A phenylalanine on a short helix marked the binding site on profilin-2 from Dictyostelium discoideum, with small and nonpolar residues beside it and lysines around the rim. The binder was a helical minibinder of 91 residues. All structures and binding effects described here were predicted by computation, and none was measured.

Target sequence: MTWQAYVDNNLLGAGFASAALLGAADGSVWAHSAGFNVAEGKAITALFQKDGAAFATGIHVAGKKYMAIKSDTRSAYGKLGAGGVVCVKTLTCIIVAVYDDKLQPGAAANIAEKLADYLIDNNC

Starting binder: SPNEKELEADALELIDAMRKLAEYTLRILKENKGDKKEQEAILKMFKEAAKDYRDYFEEEFGGAPSYDEFAKQMKKDEKERLKILKDVMAQ

Here is the predicted structure of the unmutated complex.
Amino acid sequence: MTWQAYVDNNLLGAGFASAALLGAADGSVWAHSAGFNVAEGKAITALFQKDGAAFATGIHVAGKKYMAIKSDTRSAYGKLGAGGVVCVKTLTCIIVAVYDDKLQPGAAANIAEKLADYLIDNNC
Amino acid sequence: SPNEKELEADALELIDAMRKLAEYTLRILKENKGDKKEQEAILKMFKEAAKDYRDYFEEEFGGAPSYDEFAKQMKKDEKERLKILKDVMAQ
């Protein structure tokens, strides 16, 4: 389906407050939820270059800084109050999904990681 | 209580993130051995990031972890690695 359908159905439909898909090569926005404007695409792509990079810089998404609690070459998770952000890199894109207190952090991670697995299995 | 266990788990997650920051910092210091300017930049980055974690921890949990509380949550060998990093930063 379209990239927007993954944002709308698999991420927003699963309970994320905001979501986007970025191109993994350049951080360009391929799709995003209404009003969710990710200007930090280049910095987000850089997080996946080394294990632990997000611990040093934080995760900057749509003008907010999330404190990293996981950072490796596939996944970067950040916390901000009762909510957070889950970023997961596939072969071609990066999932960026923001959750609030309506979605448990473990559920948020599981949803995003499963979508990443699906995309990878389809050579994305 | 259930709320106390959830709060403790959240605090442990943050303490674990601070350990991983220290491990990352030590790794990139070793990768830049002999480059004094780069090592100074790395240590500055570490100090700023560590401050951000401590500030966030204070905001969320009402206080920074004490050395004793931090040590209670860490394995002995991990605590020794953090002490080495602190000693390097003090120089």

At the start, the binder's Ala17, Lys20 and Leu21 in helix 1 and Tyr53 in helix 2 surrounded that phenylalanine, Phe55. Its Leu21, Tyr24, Met45 and Ala49 covered target Ala56, while its Tyr53 and Tyr56 lay against target Met67 on a strand. Each mutant was built on the incumbent, the best binder so far, and compared with it.

Glu13→Phe/Lys20→Met/Asp52→Glu appeared to impair predicted binding severely. Binder Glu13 had rested on target Ile69 and Lys20 on Phe55, while Asp52 formed a salt bridge with target Lys65. Glutamate kept that charge with a longer reach, but the mutant could not be placed reliably, so the fate of each contact was unknown.

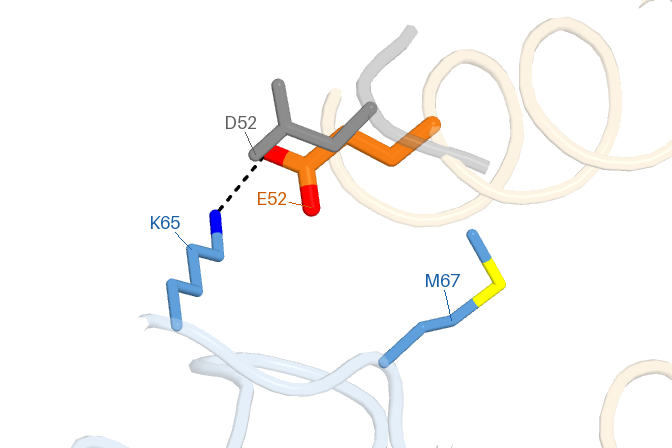
Asp52→Glu beside target Lys65 and Met67, with the old side chain gray, the new one orange and target residues blue. In every panel, a dashed line is a polar contact in that particular model; the text follows the consensus of the predictions, so the two can differ.

With Met45→Phe/Asp52→Met/Tyr56→Asp made in helix 2, modelled recognition of the target deteriorated sharply, and no dependable pose emerged. Methionine could not keep the salt bridge to target Lys65, and aspartate lacked the ring that had covered target Met67 and Leu80. Either loss could have mattered, as could added bulk over target Ala56.

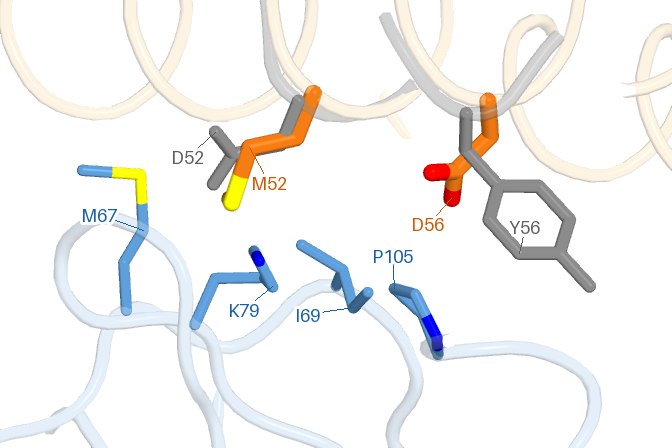
Asp52→Met/Tyr56→Asp with target Met67, Ile69 and Lys79, the old binder overlaid on the new pose.

The takeaway for Glu13→Tyr/Lys20→Leu/Tyr53→Met: predicted binding deteriorated greatly. Binder Tyr53 had touched target Phe55 and Met67 and hydrogen-bonded to the backbone of Ala68. Methionine offered neither ring nor hydroxyl, a plausible cost, although the mutant's placement was too uncertain to confirm it.

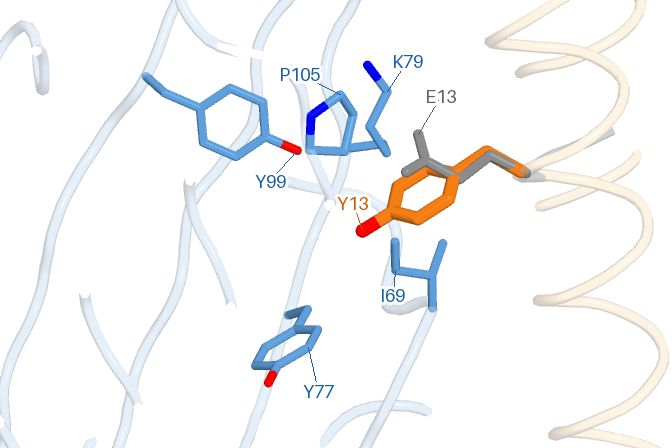
Glu13→Tyr with target Ile69, Tyr77 and Lys79, the old binder overlaid on the new pose.

Next came Arg27→Lys/Met45→Val/Glu60→Thr, which worsened computed binding. Lysine lost arginine's hydrogen bond to the backbone of target Asp51, the shorter valine hardly reached target Ala56, and threonine gave up a glancing contact with target Gly81. New packing of binder Ala17 on target Ile69 apparently did not compensate.

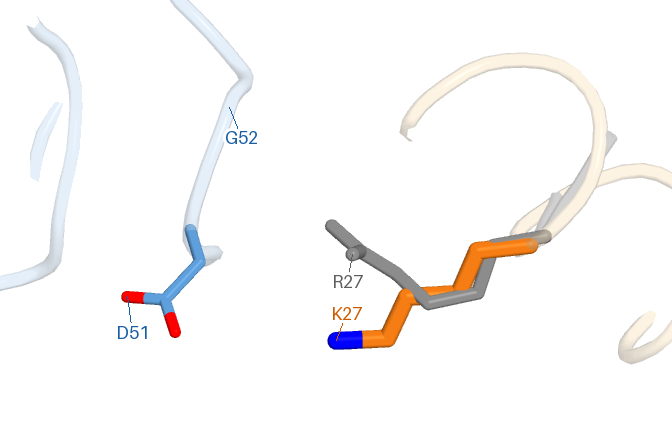
Arg27→Lys beside target Asp51 and Gly52.

When the binder carried Tyr24→Thr/Asp52→Trp/Tyr53→Phe, its predicted affinity fell steeply. Binder Tyr24 had spread across target Asp51, Gly52, Ala53 and Ala56, a stretch probably too broad for threonine. The other substitutions removed the charge facing target Lys65 and the hydroxyl facing target Ala68. No trustworthy complex was available to separate these effects.

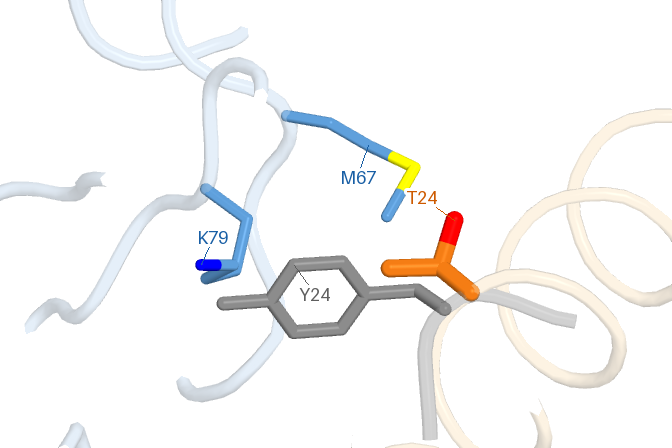
Tyr24→Thr with target Met67 and Lys79, the old binder overlaid on the new pose.

Glu6→Lys/Met45→Gln/Glu60→Asn appeared to have little effect on predicted binding. Glutamine, similar to methionine in length, still lay against target Ala56, while binder positions 6 and 60 made no lasting contact. Binder Tyr53 slipped off target Phe55 and Tyr56 off target Leu80 without evident net cost. The starting design remained the incumbent.

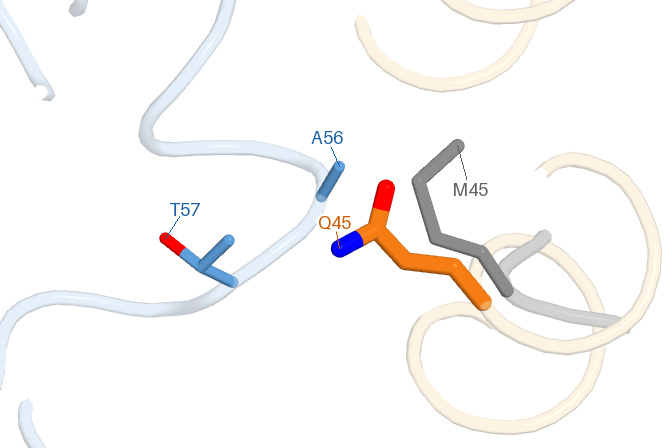
Met45→Gln beside target Ala56 and Thr57.

Once Lys20→Trp/Ile28→Tyr/Tyr53→His was made, modelled recognition became far poorer. Large rings replaced side chains that had rested on target Phe55 and grazed target Lys50, and a smaller, more polar ring replaced the tyrosine over target Met67. Crowding and lost packing were both possible, but the binding geometry was unresolved.

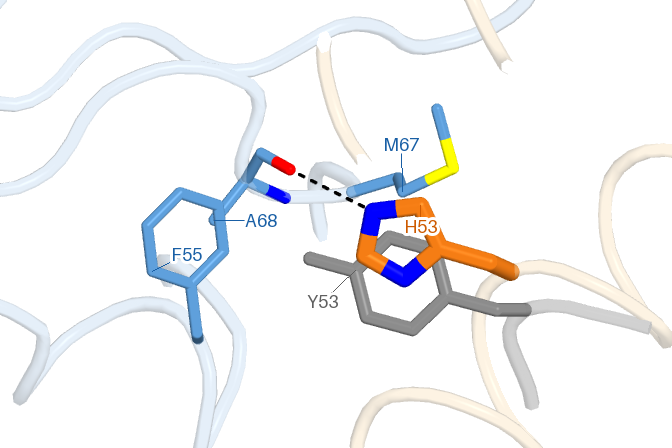
Tyr53→His beside target Phe55, Met67 and Ala68.

For Lys20→Val/Leu21→Tyr/Ala49→Trp, the takeaway was a large drop in predicted binding. All three original residues had packed against target Phe55 or Ala56. Tryptophan in place of a methyl group may have kept the helices from seating, though no credible pose was obtained to test that.

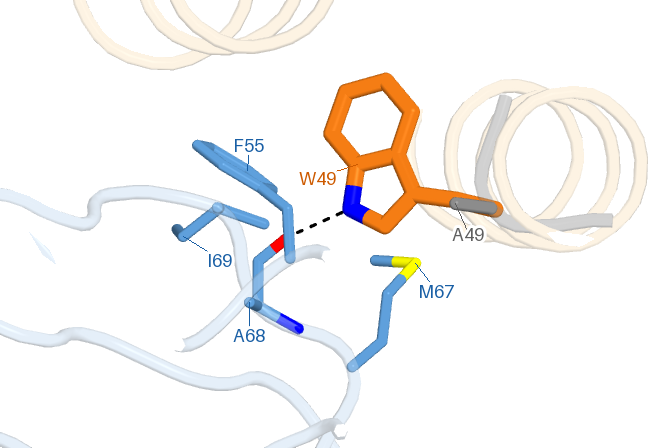
Ala49→Trp with target Phe55, Met67 and Ile69, the old binder overlaid on the new pose.

Then came Ile28→Glu/Met45→Gln/Glu60→Gln, which slightly improved computed binding. In helix 1, Ile28 had only brushed target Lys50, whereas Glu28 packed against that loop residue and formed a salt bridge with it. Binder Gln45 kept the contact with target Ala56, and Gln60 still skimmed target Gly81. The new polar contact was the likeliest contributor, though it was not isolated. This mutant became the incumbent.

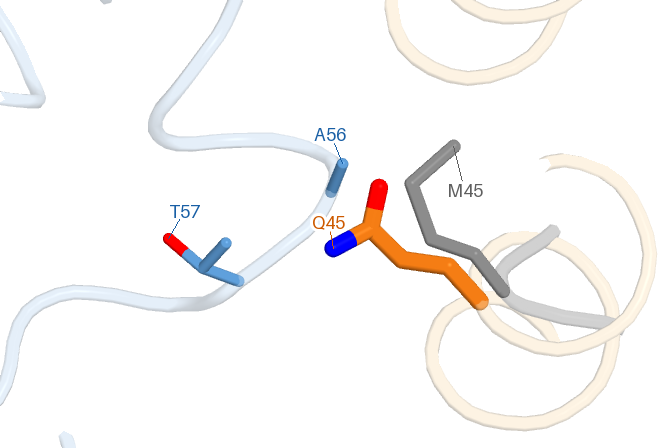
Met45→Gln with target Ala56 and Thr57.

With the binder carrying Glu28→Gln/Arg54→Met/Ala64→Leu, expected affinity held about steady. Gln28 replaced the salt bridge to target Lys50 with a hydrogen bond, and the other two positions stayed clear of the target. A neutral polar partner therefore seemed adequate for that lysine. The incumbent was kept.

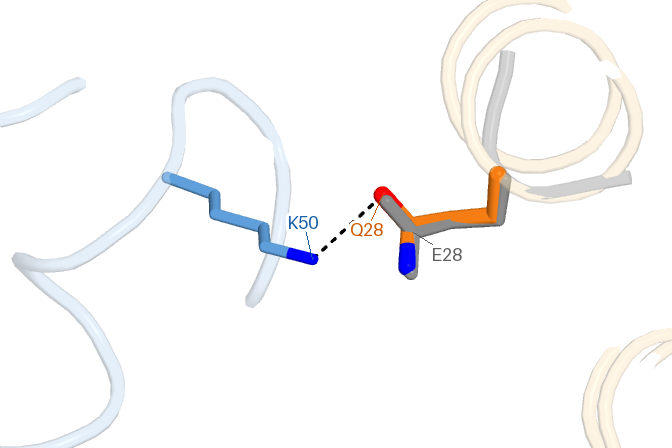
Glu28→Gln beside target Lys50.

Glu6→Lys/Ala64→Leu/Phe70→Tyr appeared to improve predicted binding. These positions, in helix 1, a loop and helix 3, had no stable target contact before or after. Elsewhere, binder Tyr24 gained packing on target Lys50 and Asp52 on target Met67, while Tyr53 left target Phe55. These shifts did not clearly explain the gain. All three substitutions were carried forward.

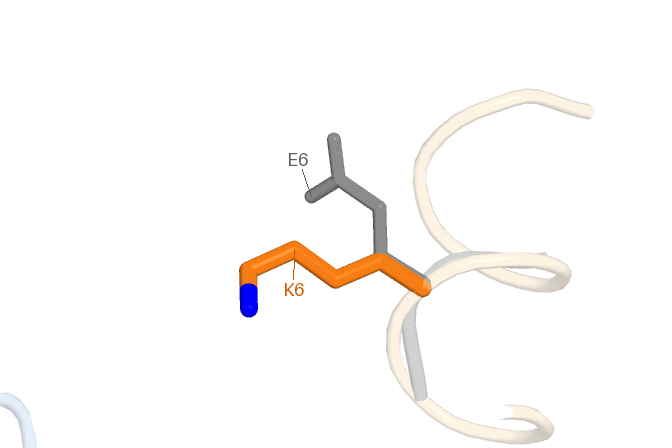
Glu6→Lys, with no target residue near enough to draw.

After Lys20→Ile/Leu21→Tyr/Gln60→Thr was made, modelled recognition deteriorated badly. Ile20 still met target Phe55 and Tyr21 both Phe55 and Ala56, while Thr60 lost a faint contact with target Gly81. Binder Tyr24, however, traded target Lys50, Ala53 and Ala56 for Asp51 and Phe55. The larger residue at 21 may have displaced this neighbour, one helical turn away.

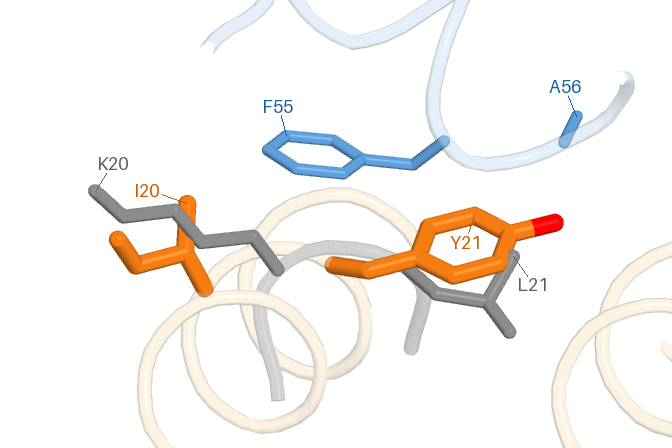
Lys20→Ile/Leu21→Tyr beside target Phe55 and Ala56.

The takeaway for Leu29→Ile/Glu48→Lys/Ala49→Thr: computed binding weakened. Thr49 kept its packing on target Ala56 and added a hydrogen bond to that backbone, while binder Gln45 exchanged its packing there for a similar bond. Lys48 brought positive charge near target Lys65, and position 29 remained outside the interface. Repulsion or crowding could have outweighed the new bonds.

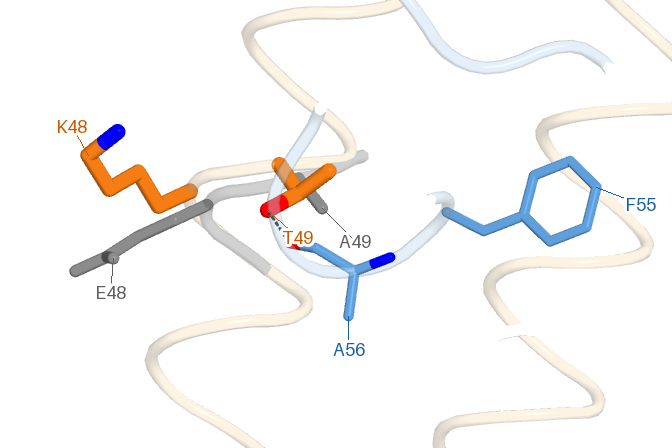
Glu48→Lys/Ala49→Thr beside target Phe55 and Ala56.

Next was Glu28→Met/Gln45→Lys/Gln60→Leu, which slightly worsened predicted binding. Met28 lost the salt bridge and scarcely reached target Lys50, Lys45 left target Ala56, and Leu60 stayed marginal at target Gly81. A new salt bridge from binder Glu13 to target Lys79 and a hydrogen bond from Tyr56 to the target's Leu80 backbone may have softened the loss.

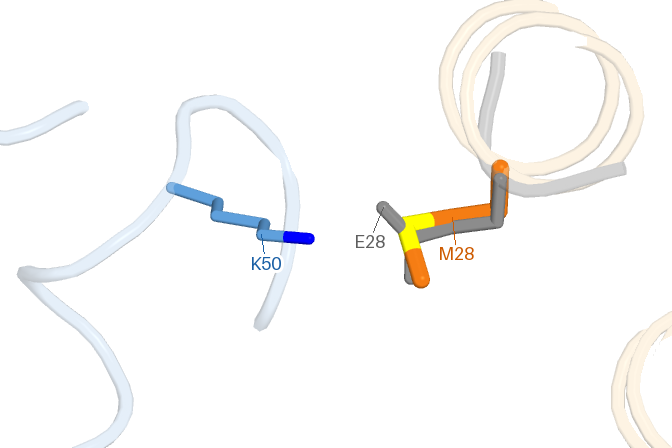
Glu28→Met beside target Lys50.

When the binder carried Ala17→Val/Tyr53→Val/Tyr56→Ile, its expected affinity fell drastically. The two tyrosines had covered target Met67, Lys79 and Leu80 and bonded to the backbone at Ala68 and Gly81. Short, branched side chains lacked their reach and hydroxyls, and Val17 added bulk beside target Phe55. Without a convincing pose, these explanations stayed tentative.

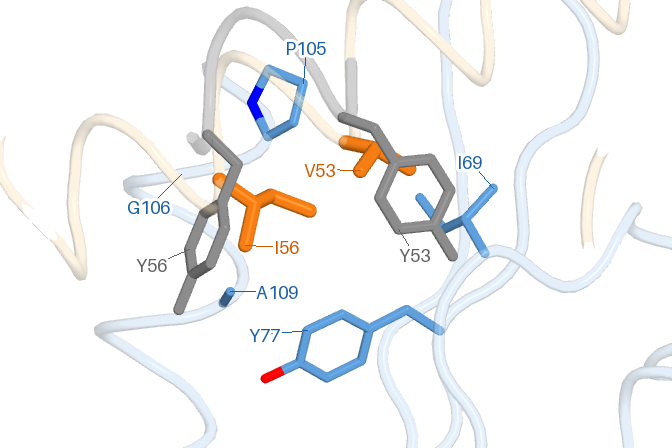
Tyr53→Val/Tyr56→Ile with target Ile69, Tyr77 and Pro105, the old binder overlaid on the new pose.

Asn3→Glu/Glu58→Lys/Glu69→Lys appeared to improve modelled binding. The three positions, one in each helix, made no persistent target contact. Yet binder Asp10 and Glu13 both gained salt bridges to target Lys79, and Tyr53 gained packing on target Ala68. The redistributed charge may have adjusted how the binder sat, an indirect effect attributable to no single substitution. This mutant became the incumbent.

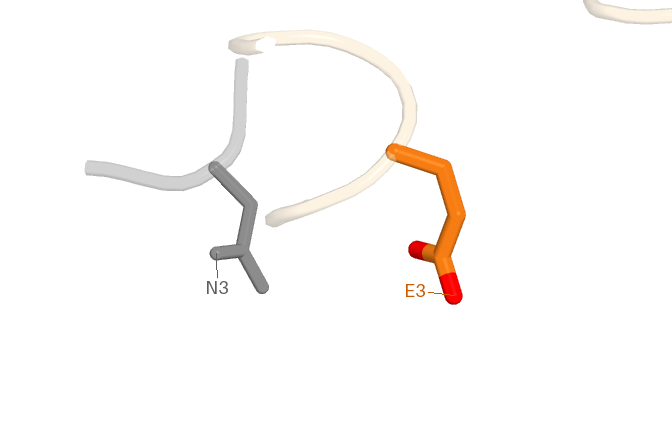
Asn3→Glu, the old binder overlaid on the new pose, with no target residue near enough to draw.

With Asp10→Trp/Lys20→Tyr/Tyr53→Trp made, predicted recognition deteriorated sharply. Every new ring found target surface: Trp10 on Ile69 and Lys79, Tyr20 on Phe55, and Trp53 on Met67 and Ile69. However, both salt bridges to target Lys79 and the hydrogen bond to target Ala68 disappeared, suggesting that aromatic packing was a poor exchange for these polar contacts.

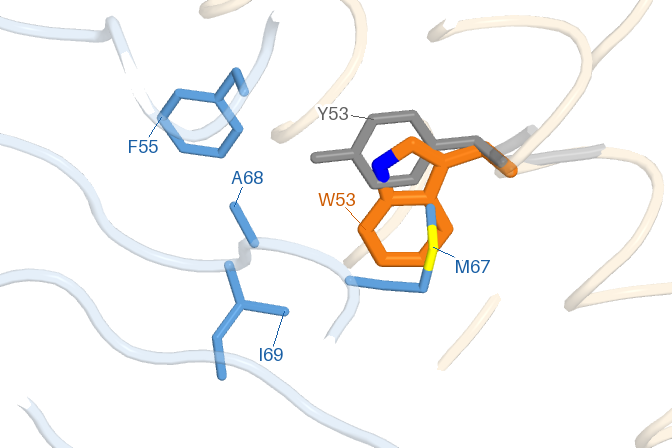
Tyr53→Trp beside target Phe55, Met67, Ala68 and Ile69.

For Ala49→Asn/Gly63→Asp/Gln73→Lys, the takeaway was weaker computed binding. Asn49 stayed on target Ala56 and hydrogen-bonded to the target's Lys65 and Phe55 backbone, while the other two positions remained away from the interface. Binder Gln45 again swapped packing for a backbone bond at target Ala56, and both bridges to target Lys79 were lost. A larger residue at 49 may have shifted the binder.

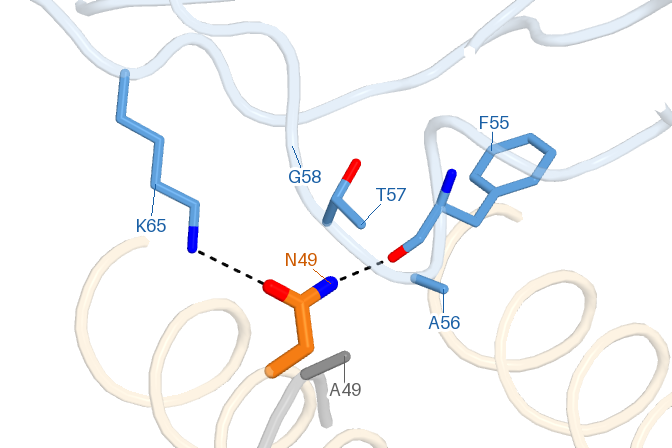
Ala49→Asn beside target Phe55, Ala56 and Lys65.

The best design overall combined Ile28→Glu/Met45→Gln/Glu60→Gln, Glu6→Lys/Ala64→Leu/Phe70→Tyr and Asn3→Glu/Glu58→Lys/Glu69→Lys. Its predicted binding was far better than that of the start, and its interface was modelled with confidence, even though binder Lys6 sat near the like charge of target Lys79.

Final binder: SPEEKKLEADALELIDAMRKLAEYTLRELKENKGDKKEQEAILKQFKEAAKDYRDYFKEQFGGLPSYDKYAKQMKKDEKERLKILKDVMAQ

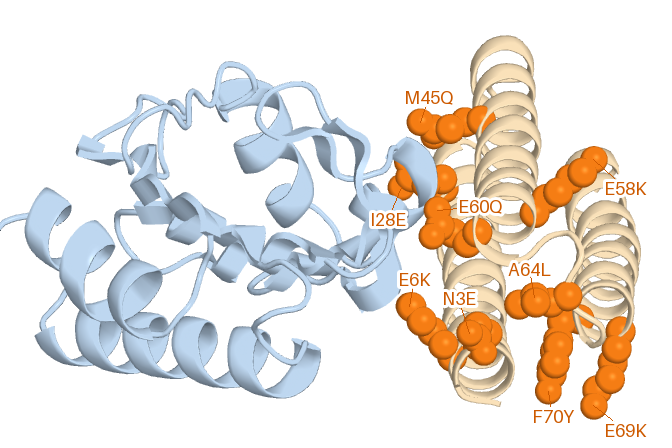
The final complex, with the target pale blue, the binder pale orange and side chains that differ from the start as orange spheres.

For this target, the predictions favored a close-fitting core over its Phe55 and Ala56, built from binder Ala17, Lys20, Leu21, Tyr24 and a small Ala49, with methionine or glutamine at 45. They favored tyrosines at binder positions 53 and 56, which both covered target Met67 and hydrogen-bonded to the target backbone. At the rim they favored acidic or polar partners for the target's lysines: Glu31 and glutamate or glutamine at 28 for Lys50, Asp52 for Lys65, and Asp10 and Glu13 for Lys79. Binder Arg27 added a hydrogen bond to the backbone of target Asp51.

The predictions disfavored mutants that enlarged binder positions 21 or 49, replaced the interface tyrosines, put a lysine near target Lys65 or traded rim acids for hydrophobic residues. Because substitutions always came in groups, each of these preferences was an inference. The clearest predicted gains came with the core left intact and the substitutions outside it.